Q: How does a nanobody grip a largely helical surface where acidic side chains, which are costly to strip of water, lie beside nonpolar ones? The site is on adenosylmethionine decarboxylase from Gammaproteobacteria.

The target is: MSTRSSNRRHAALAGRHLLIECFGGHADLDAETLESLLRASAAAGGATVLSCHLHGFGAGRGVTGVALLAESHITVHTWPERGYAAFDVFMCGNCEARQAATIIEQAVPGATVDIHAVDRPRSGDRP

The starting nanobody is: EVQLLESGGGLVQAGDSLRLSCAASGRTFSLLKMGWFRQAPGKEREFVAAIGPSGSKTYYADSVKGRFTISRDNAKNTVYLQMNSLKPEDTAIYYCAALTPLNKGDYYEASKYAYWGQGTQVTVSS

Here is the predicted structure of the unmutated complex.
């Protein structure tokens, strides 16, 4: 009997990196709320949080942060003055990166959210 | 929309303990800032305790500090209030309440909370 489940999973084991552009209220979330959002997103994707670190730059200046995962990471950086927040969800293996992105989208109903997906390592064109 | 349901109230004697629970609906529970308020007969609603979305930050009214402990279990969508060393002056209806993720308001201010439970009665006899 072949290792058919292993073969089926080789391309699926490539890491999925979602670049998430949020225009609207995500930019105004405080560091405390962003930490909980990163942790909830990781859990929805089936990932394990090892540590979570966020830094607020002061009133009206935004937040930068990271959730370090056993499966890679989720990051955030916000620009309240531009109404913009950038998240990235990088998960490998059997994780559900799209489920993590869904949590981020749902955190601020009515925000405009644009998602670009990249497989890593890249397949197709060239290395 | 968030729906909140308190439980665990009752009649107890001074010195007793009670644990209140607040069950929340919604997939965004882990983003909510949560609070407990109480209202005694003939008095205005007052702040008791609050907890941040992750549970790492907690806040207490001076009158309950050291006796009450707020906690949360985000996997169960539940907030708890452990009330120890109860006094007759703790007699009140206890309300669970939630701030939205976008609200950066003061945890202490009832007018900032968007969602409220129906309340659970706690009566402490002398």
């Amino acid at each position: 009997m072949s290792t058919r489940s292993s073969n089926r999973r080789h391309a699926a084991l490539a890491g999925r990196h979602l670049l998430i552009e949020c225009f609207g209220g995500h930019a105004d979330l405080d560091a405390e709320t962003l930490e909980s959002l990163l942790r909830a997103s990781a859990a929805a994707g089936g990932a394990t949080v090892l540590s979570c670190h966020l830094h607020g730059f002061g009133a009206g200046r935004g937040v930068t942060g990271v959730a370090l995962l056993a499966e890679s990471h989720i990051t955030v950086h916000t620009w309240p003055e531009r109404g913009y927040a950038a998240f990235d969800v990088f998960m490998c293996g059997n994780c559900e990166a799209r489920q993590a992105a869904t949590i981020i989208e749902q955190a601020v109903p009515g925000a405009t959210v644009d998602i670009h997906a990249v497989d890593r390592p890249r397949s197709g064109d060239r290395p | 929309e968030v729906q909140l349901l308190e439980s665990g109230g009752g009649l107890v004697q001074a010195g007793d303990s009670l644990r209140l629970s607040c069950a929340a609906s919604g997939r965004t529970f882990s983003l909510l800032k949560m609070g407990w308020f109480r209202q005694a007969p003939g008095k205005e609603r007052e702040f008791v305790a609050a907890i941040g979305p992750s549970g790492s930050k907690t806040y207490y009214a001076d009158s309950v500090k050291g006796r009450f402990t707020i906690s949360r279990d985000n996997a169960k969508n539940t907030v708890y209030l452990q009330m120890n060393s109860l006094k007759p002056e703790d007699t009140a209806i206890y309300y669970c309440a939630a701030l939205t993720p976008l609200n950066k308001g003061d945890y202490y201010e009832a007018s900032k909370y968007a969602y409220w439970g129906q309340g659970t009665q706690v009566t402490v006899s002398s």

A: It has to cover nonpolar atoms while leaving polar groups with partners. Every structure and outcome here is a computational prediction, not an experimental measurement. Numbering is sequential along each chain rather than by an antibody scheme.

Q: Would the nanobody with L31→S outcompete the starting design?

A: No, it is predicted to lose badly. In CDR1, L31 rests against target S36, L37 and A107. With serine, no reliable bound arrangement emerges, which suggests that a small polar group cannot replace leucine's nonpolar bulk.

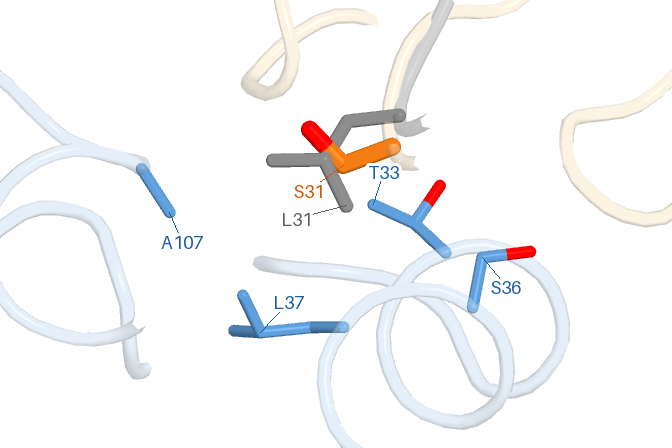
L31→S, with the old side chain gray, the new one orange, and target T33, S36, L37 and A107 blue. Dashes in these pictures mark polar contacts in a single prediction; a bond that most other predictions lack is treated as absent in the text.

Q: What verdict would you give Y107→S in CDR3?

A: Unfavourable; predicted binding goes down. The tyrosine hydrogen-bonds to target E32, which serine is probably too short to reach. The backbone hydrogen bond between binder S30 and target S36 also disappears.

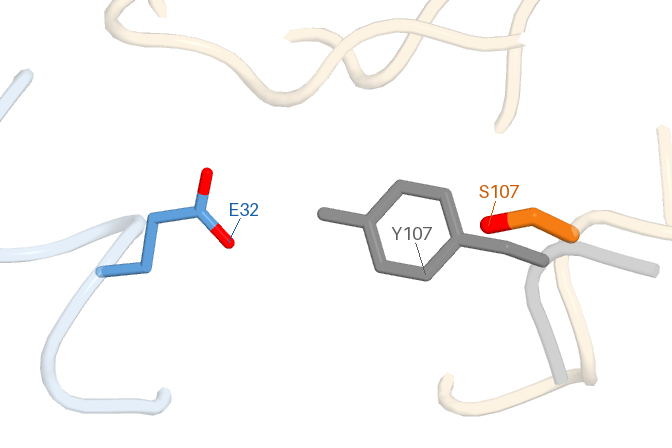
Y107→S beside target E32.

Q: Gain, loss or no change from Y107→N?

A: A predicted loss. Asparagine can donate hydrogen bonds, yet it makes no lasting contact with target E32, and binder K104 stops leaning on target D28. Polarity without tyrosine's reach seems insufficient.

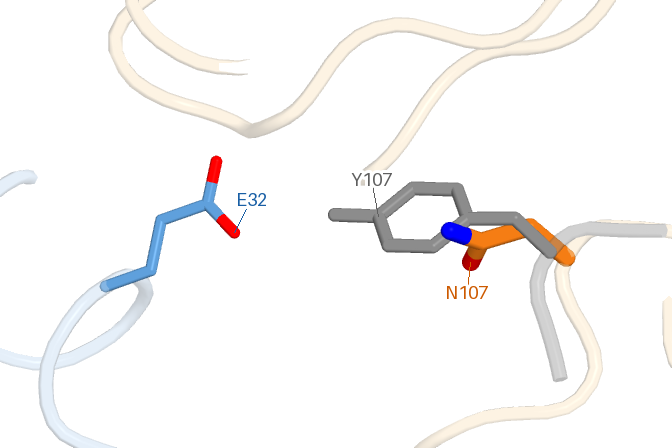
Y107→N beside target E32.

Q: Does S54→T in CDR2 favour binding or disfavour it?

A: It favours modelled binding, and this design becomes the incumbent. Serine only grazes target S36. Threonine nestles against target E32, E35 and S36 and hydrogen-bonds to E32, including through backbone. Its extra methyl plausibly fills space while helping to orient the hydroxyl. Elsewhere, binder T28 meets target Q106, although binder Y107 gives up its bond to E32.

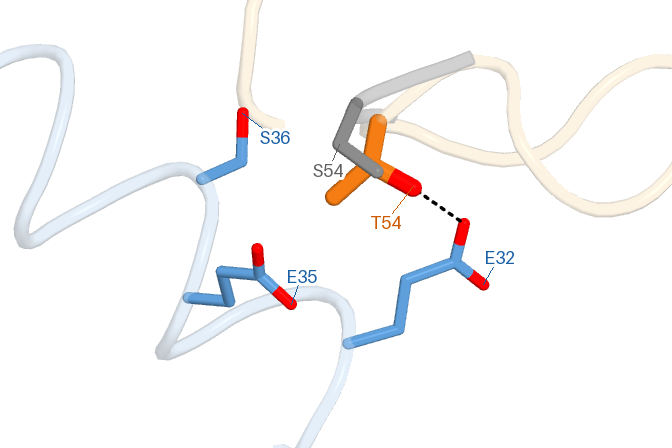
S54→T with target E32, E35 and S36.

Q: Does L31→D confer improved recognition of the target?

A: No, predicted recognition worsens sharply. The incumbent's leucine touches target T33, S36, L37 and A107, whereas aspartate leaves the binder without a dependable placement. Burying a charge against this partly nonpolar patch is probably costly.

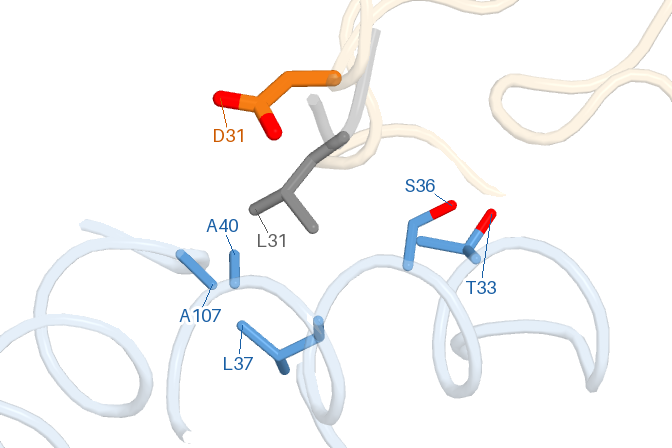
L31→D with target T33, S36, L37, A40 and A107.

Q: Would the S56→R design outcompete the incumbent?

A: Yes, it is expected to, and the swap is kept alongside T54. This CDR2 serine scarcely reaches target E32, while arginine forms a salt bridge with target E35. A long, positive side chain appears well suited to this acidic stretch of helix.

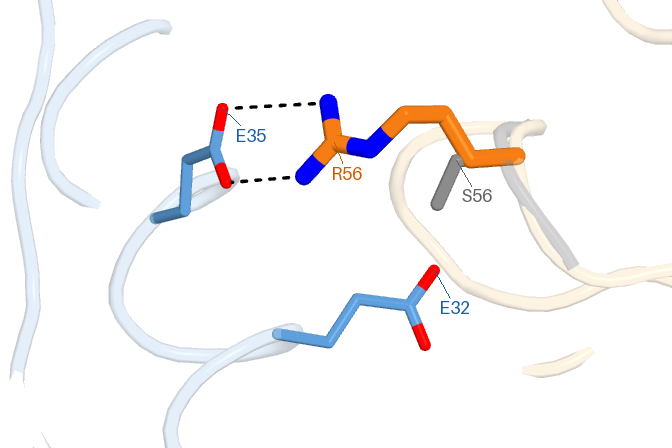
S56→R with target E32 and E35.

Q: What is your verdict on T54→R?

A: Unfavourable; computed binding falls, so T54 stays. Arginine keeps the backbone bond to target E32 and adds a hydrogen bond to target S36, but loses threonine's other bond to E32. It also approaches the positive target R39, and binder P53 loses touch with target T33. Repulsion and lost contacts may outweigh the gains.

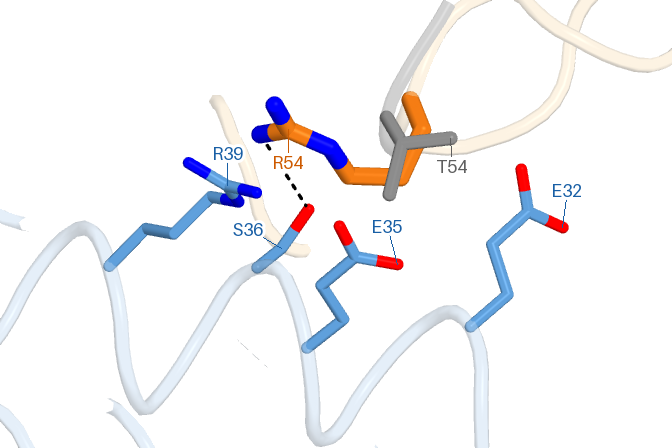
T54→R with target E32, E35, S36 and R39.

Q: Gain, loss or no change from P101→L in CDR3?

A: A loss, as modelled. Proline skims target L29, T33 and A107. Leucine settles against A107, and binder K104 gains a salt bridge with target D28. However, binder R27, T28 and L31 lose their contacts with target I103, Q106 and T33, respectively. Better local packing seems to come at CDR1's expense.

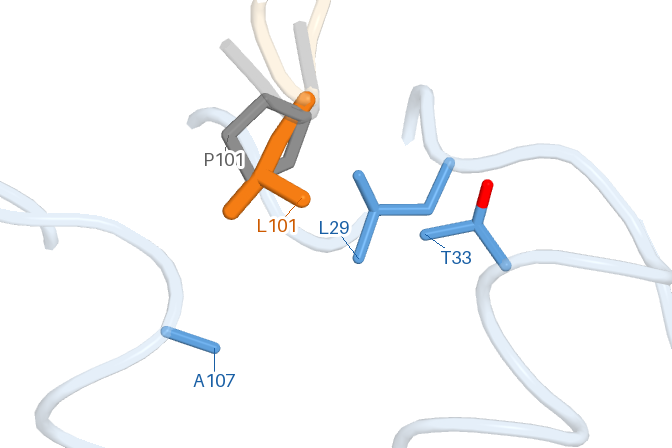
P101→L with target L29, T33 and A107.

Q: Does R27→M in CDR1 favour binding or disfavour it?

A: Neither, the prediction suggests, and the incumbent stays. Arginine hydrogen-bonds to target Q99 and lies against target I103, while methionine finds no stable partner. Binder T28 and L31 also part from target Q106 and S36, respectively. The contacts do not explain why these losses cost so little.

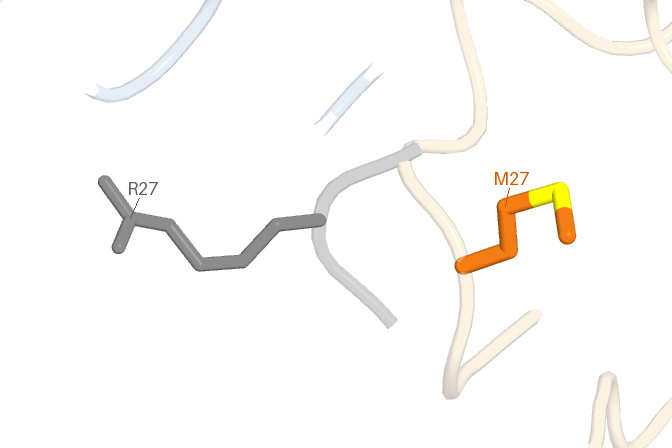
R27→M, with the old binder overlaid on the new pose and no target residue near enough to draw.

Q: Does P101→Y improve recognition?

A: No, recognition is predicted to worsen. Tyrosine replaces proline's glancing contacts with nothing persistent. Binder R27 and T28 again come away from target I103 and Q106, and binder K104 loses its hydrogen bond to the backbone of target D28. Both swaps here suggest that proline's compact, rigid ring helps the loops sit together on the target.

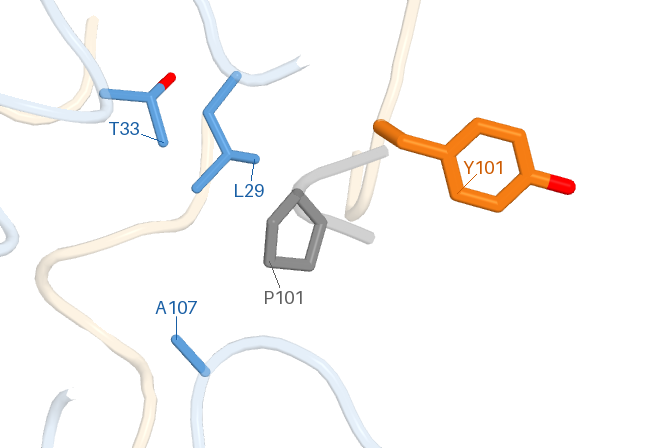
P101→Y with target L29, T33 and A107.

Q: Would L32→H in CDR1 outcompete the incumbent?

A: Yes, according to the prediction, so it is carried forward. Neither side chain holds a steady contact with the target. Binder L102 gains packing against target L29, while binder L31 loses it against target T33. An indirect effect on loop shape is possible, but the contacts leave the cause unclear.

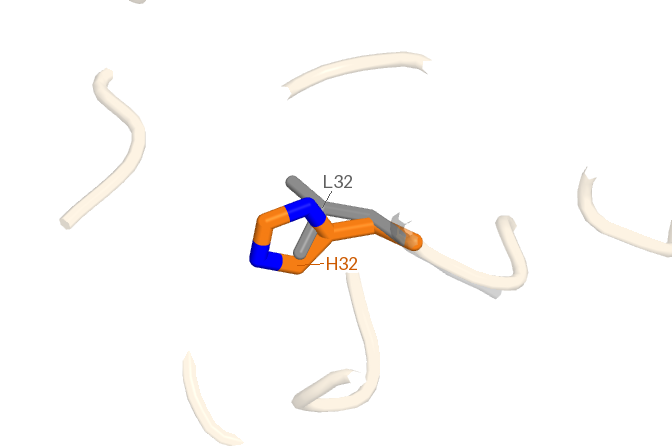
L32→H, with no target residue near enough to draw.

Q: How would you judge G52→E in CDR2?

A: Unfavourable; expected binding drops. Glycine barely brushes target E32. Glutamate presses against it and brings negative charge close to both target D30 and E32, so repulsion is the likely cause. Binder T54 also shifts its backbone hydrogen bond from target E32 to S36.

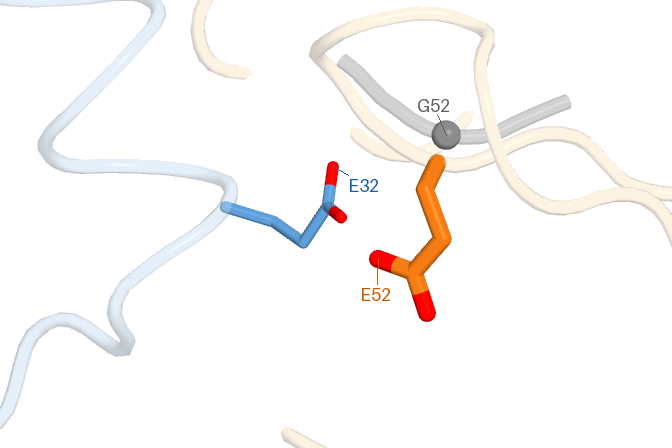
G52→E beside target E32.

Q: Gain, loss or no change from L31→Y?

A: A large predicted loss. Tyrosine retains leucine's contacts with target S36, L37 and A107 and adds a hydrogen bond to the A107 backbone. Binder K104 gains a salt bridge with target D28, and binder L102 trades target L29 for V108. These contacts do not account for the drop, though the rigid ring may fit poorly.

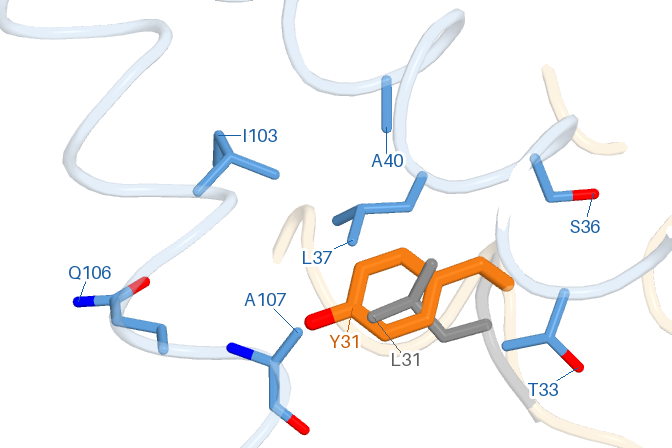
L31→Y with target T33, S36, L37, A40, I103, Q106 and A107.

Q: Does L31→A favour binding or disfavour it?

A: It disfavours computed binding. Leucine's packing against target S36, L37 and A107 dwindles to faint contact with T33 and A107, and binder L102 leaves target L29. Binder T28 now meets target A107 and binder N74 hydrogen-bonds to target S36, but these apparently cannot make up for the missing bulk.

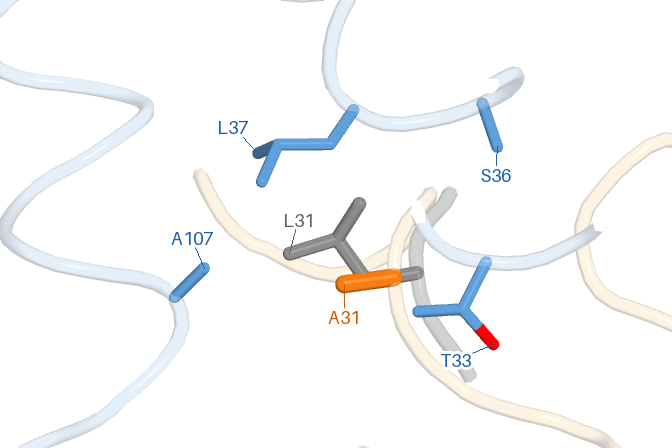
L31→A with target T33, S36, L37 and A107.

Q: Does L31→F confer better recognition?

A: No, modelled recognition is far worse. Phenylalanine touches target S36, L37 and A107, as leucine does, and also reaches A40 and I103, so the contacts alone give no explanation. Taken with the other swaps here, it suggests that shape matters as well as nonpolar character.

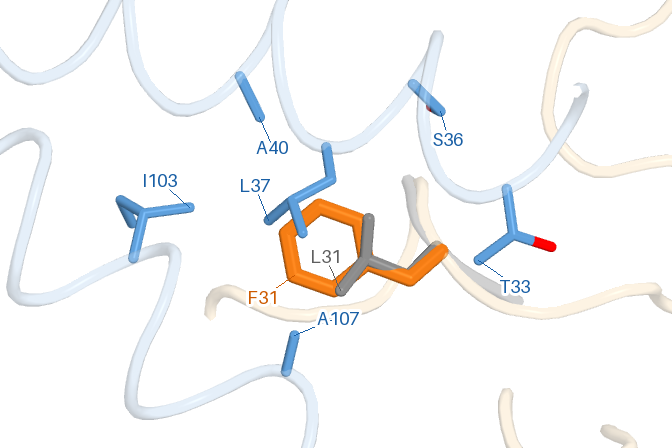
L31→F with target T33, S36, L37, A40, I103 and A107.

Q: Which design is best overall?

A: The one carrying L32→H + S54→T + S56→R, which is predicted to bind far better than the start and has a confidently modelled interface.

Its sequence is: EVQLLESGGGLVQAGDSLRLSCAASGRTFSLHKMGWFRQAPGKEREFVAAIGPTGRKTYYADSVKGRFTISRDNAKNTVYLQMNSLKPEDTAIYYCAALTPLNKGDYYEASKYAYWGQGTQVTVSS

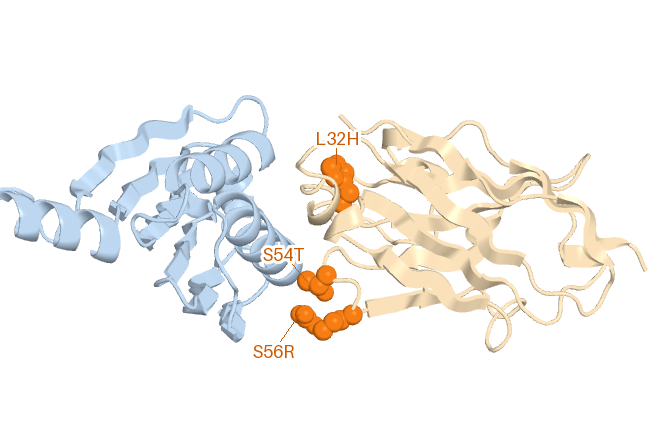
The whole final complex, with the target pale blue, the binder pale orange and side chains that differ from the start as orange spheres.

Q: What does this target want from a binder?

A: The predictions favour a medium-sized, branched, nonpolar side chain at binder position 31, where leucine covers target S36, L37 and A107. In CDR2, they favour threonine at 54 to pack and hydrogen-bond with target E32, and arginine at 56 to pair with target E35. Binder R27, T28, S30, K33, P53 and L102 complete the interface, although methionine can replace R27 with little predicted effect.

They also prefer binder H32 and P101, perhaps for loop shape, and in the starting design Y107 over shorter polar residues. They argue against small, charged or aromatic residues at binder position 31, bulkier ones at 101, glutamate at 52 beside target D30 and E32, and arginine at 54 near target R39.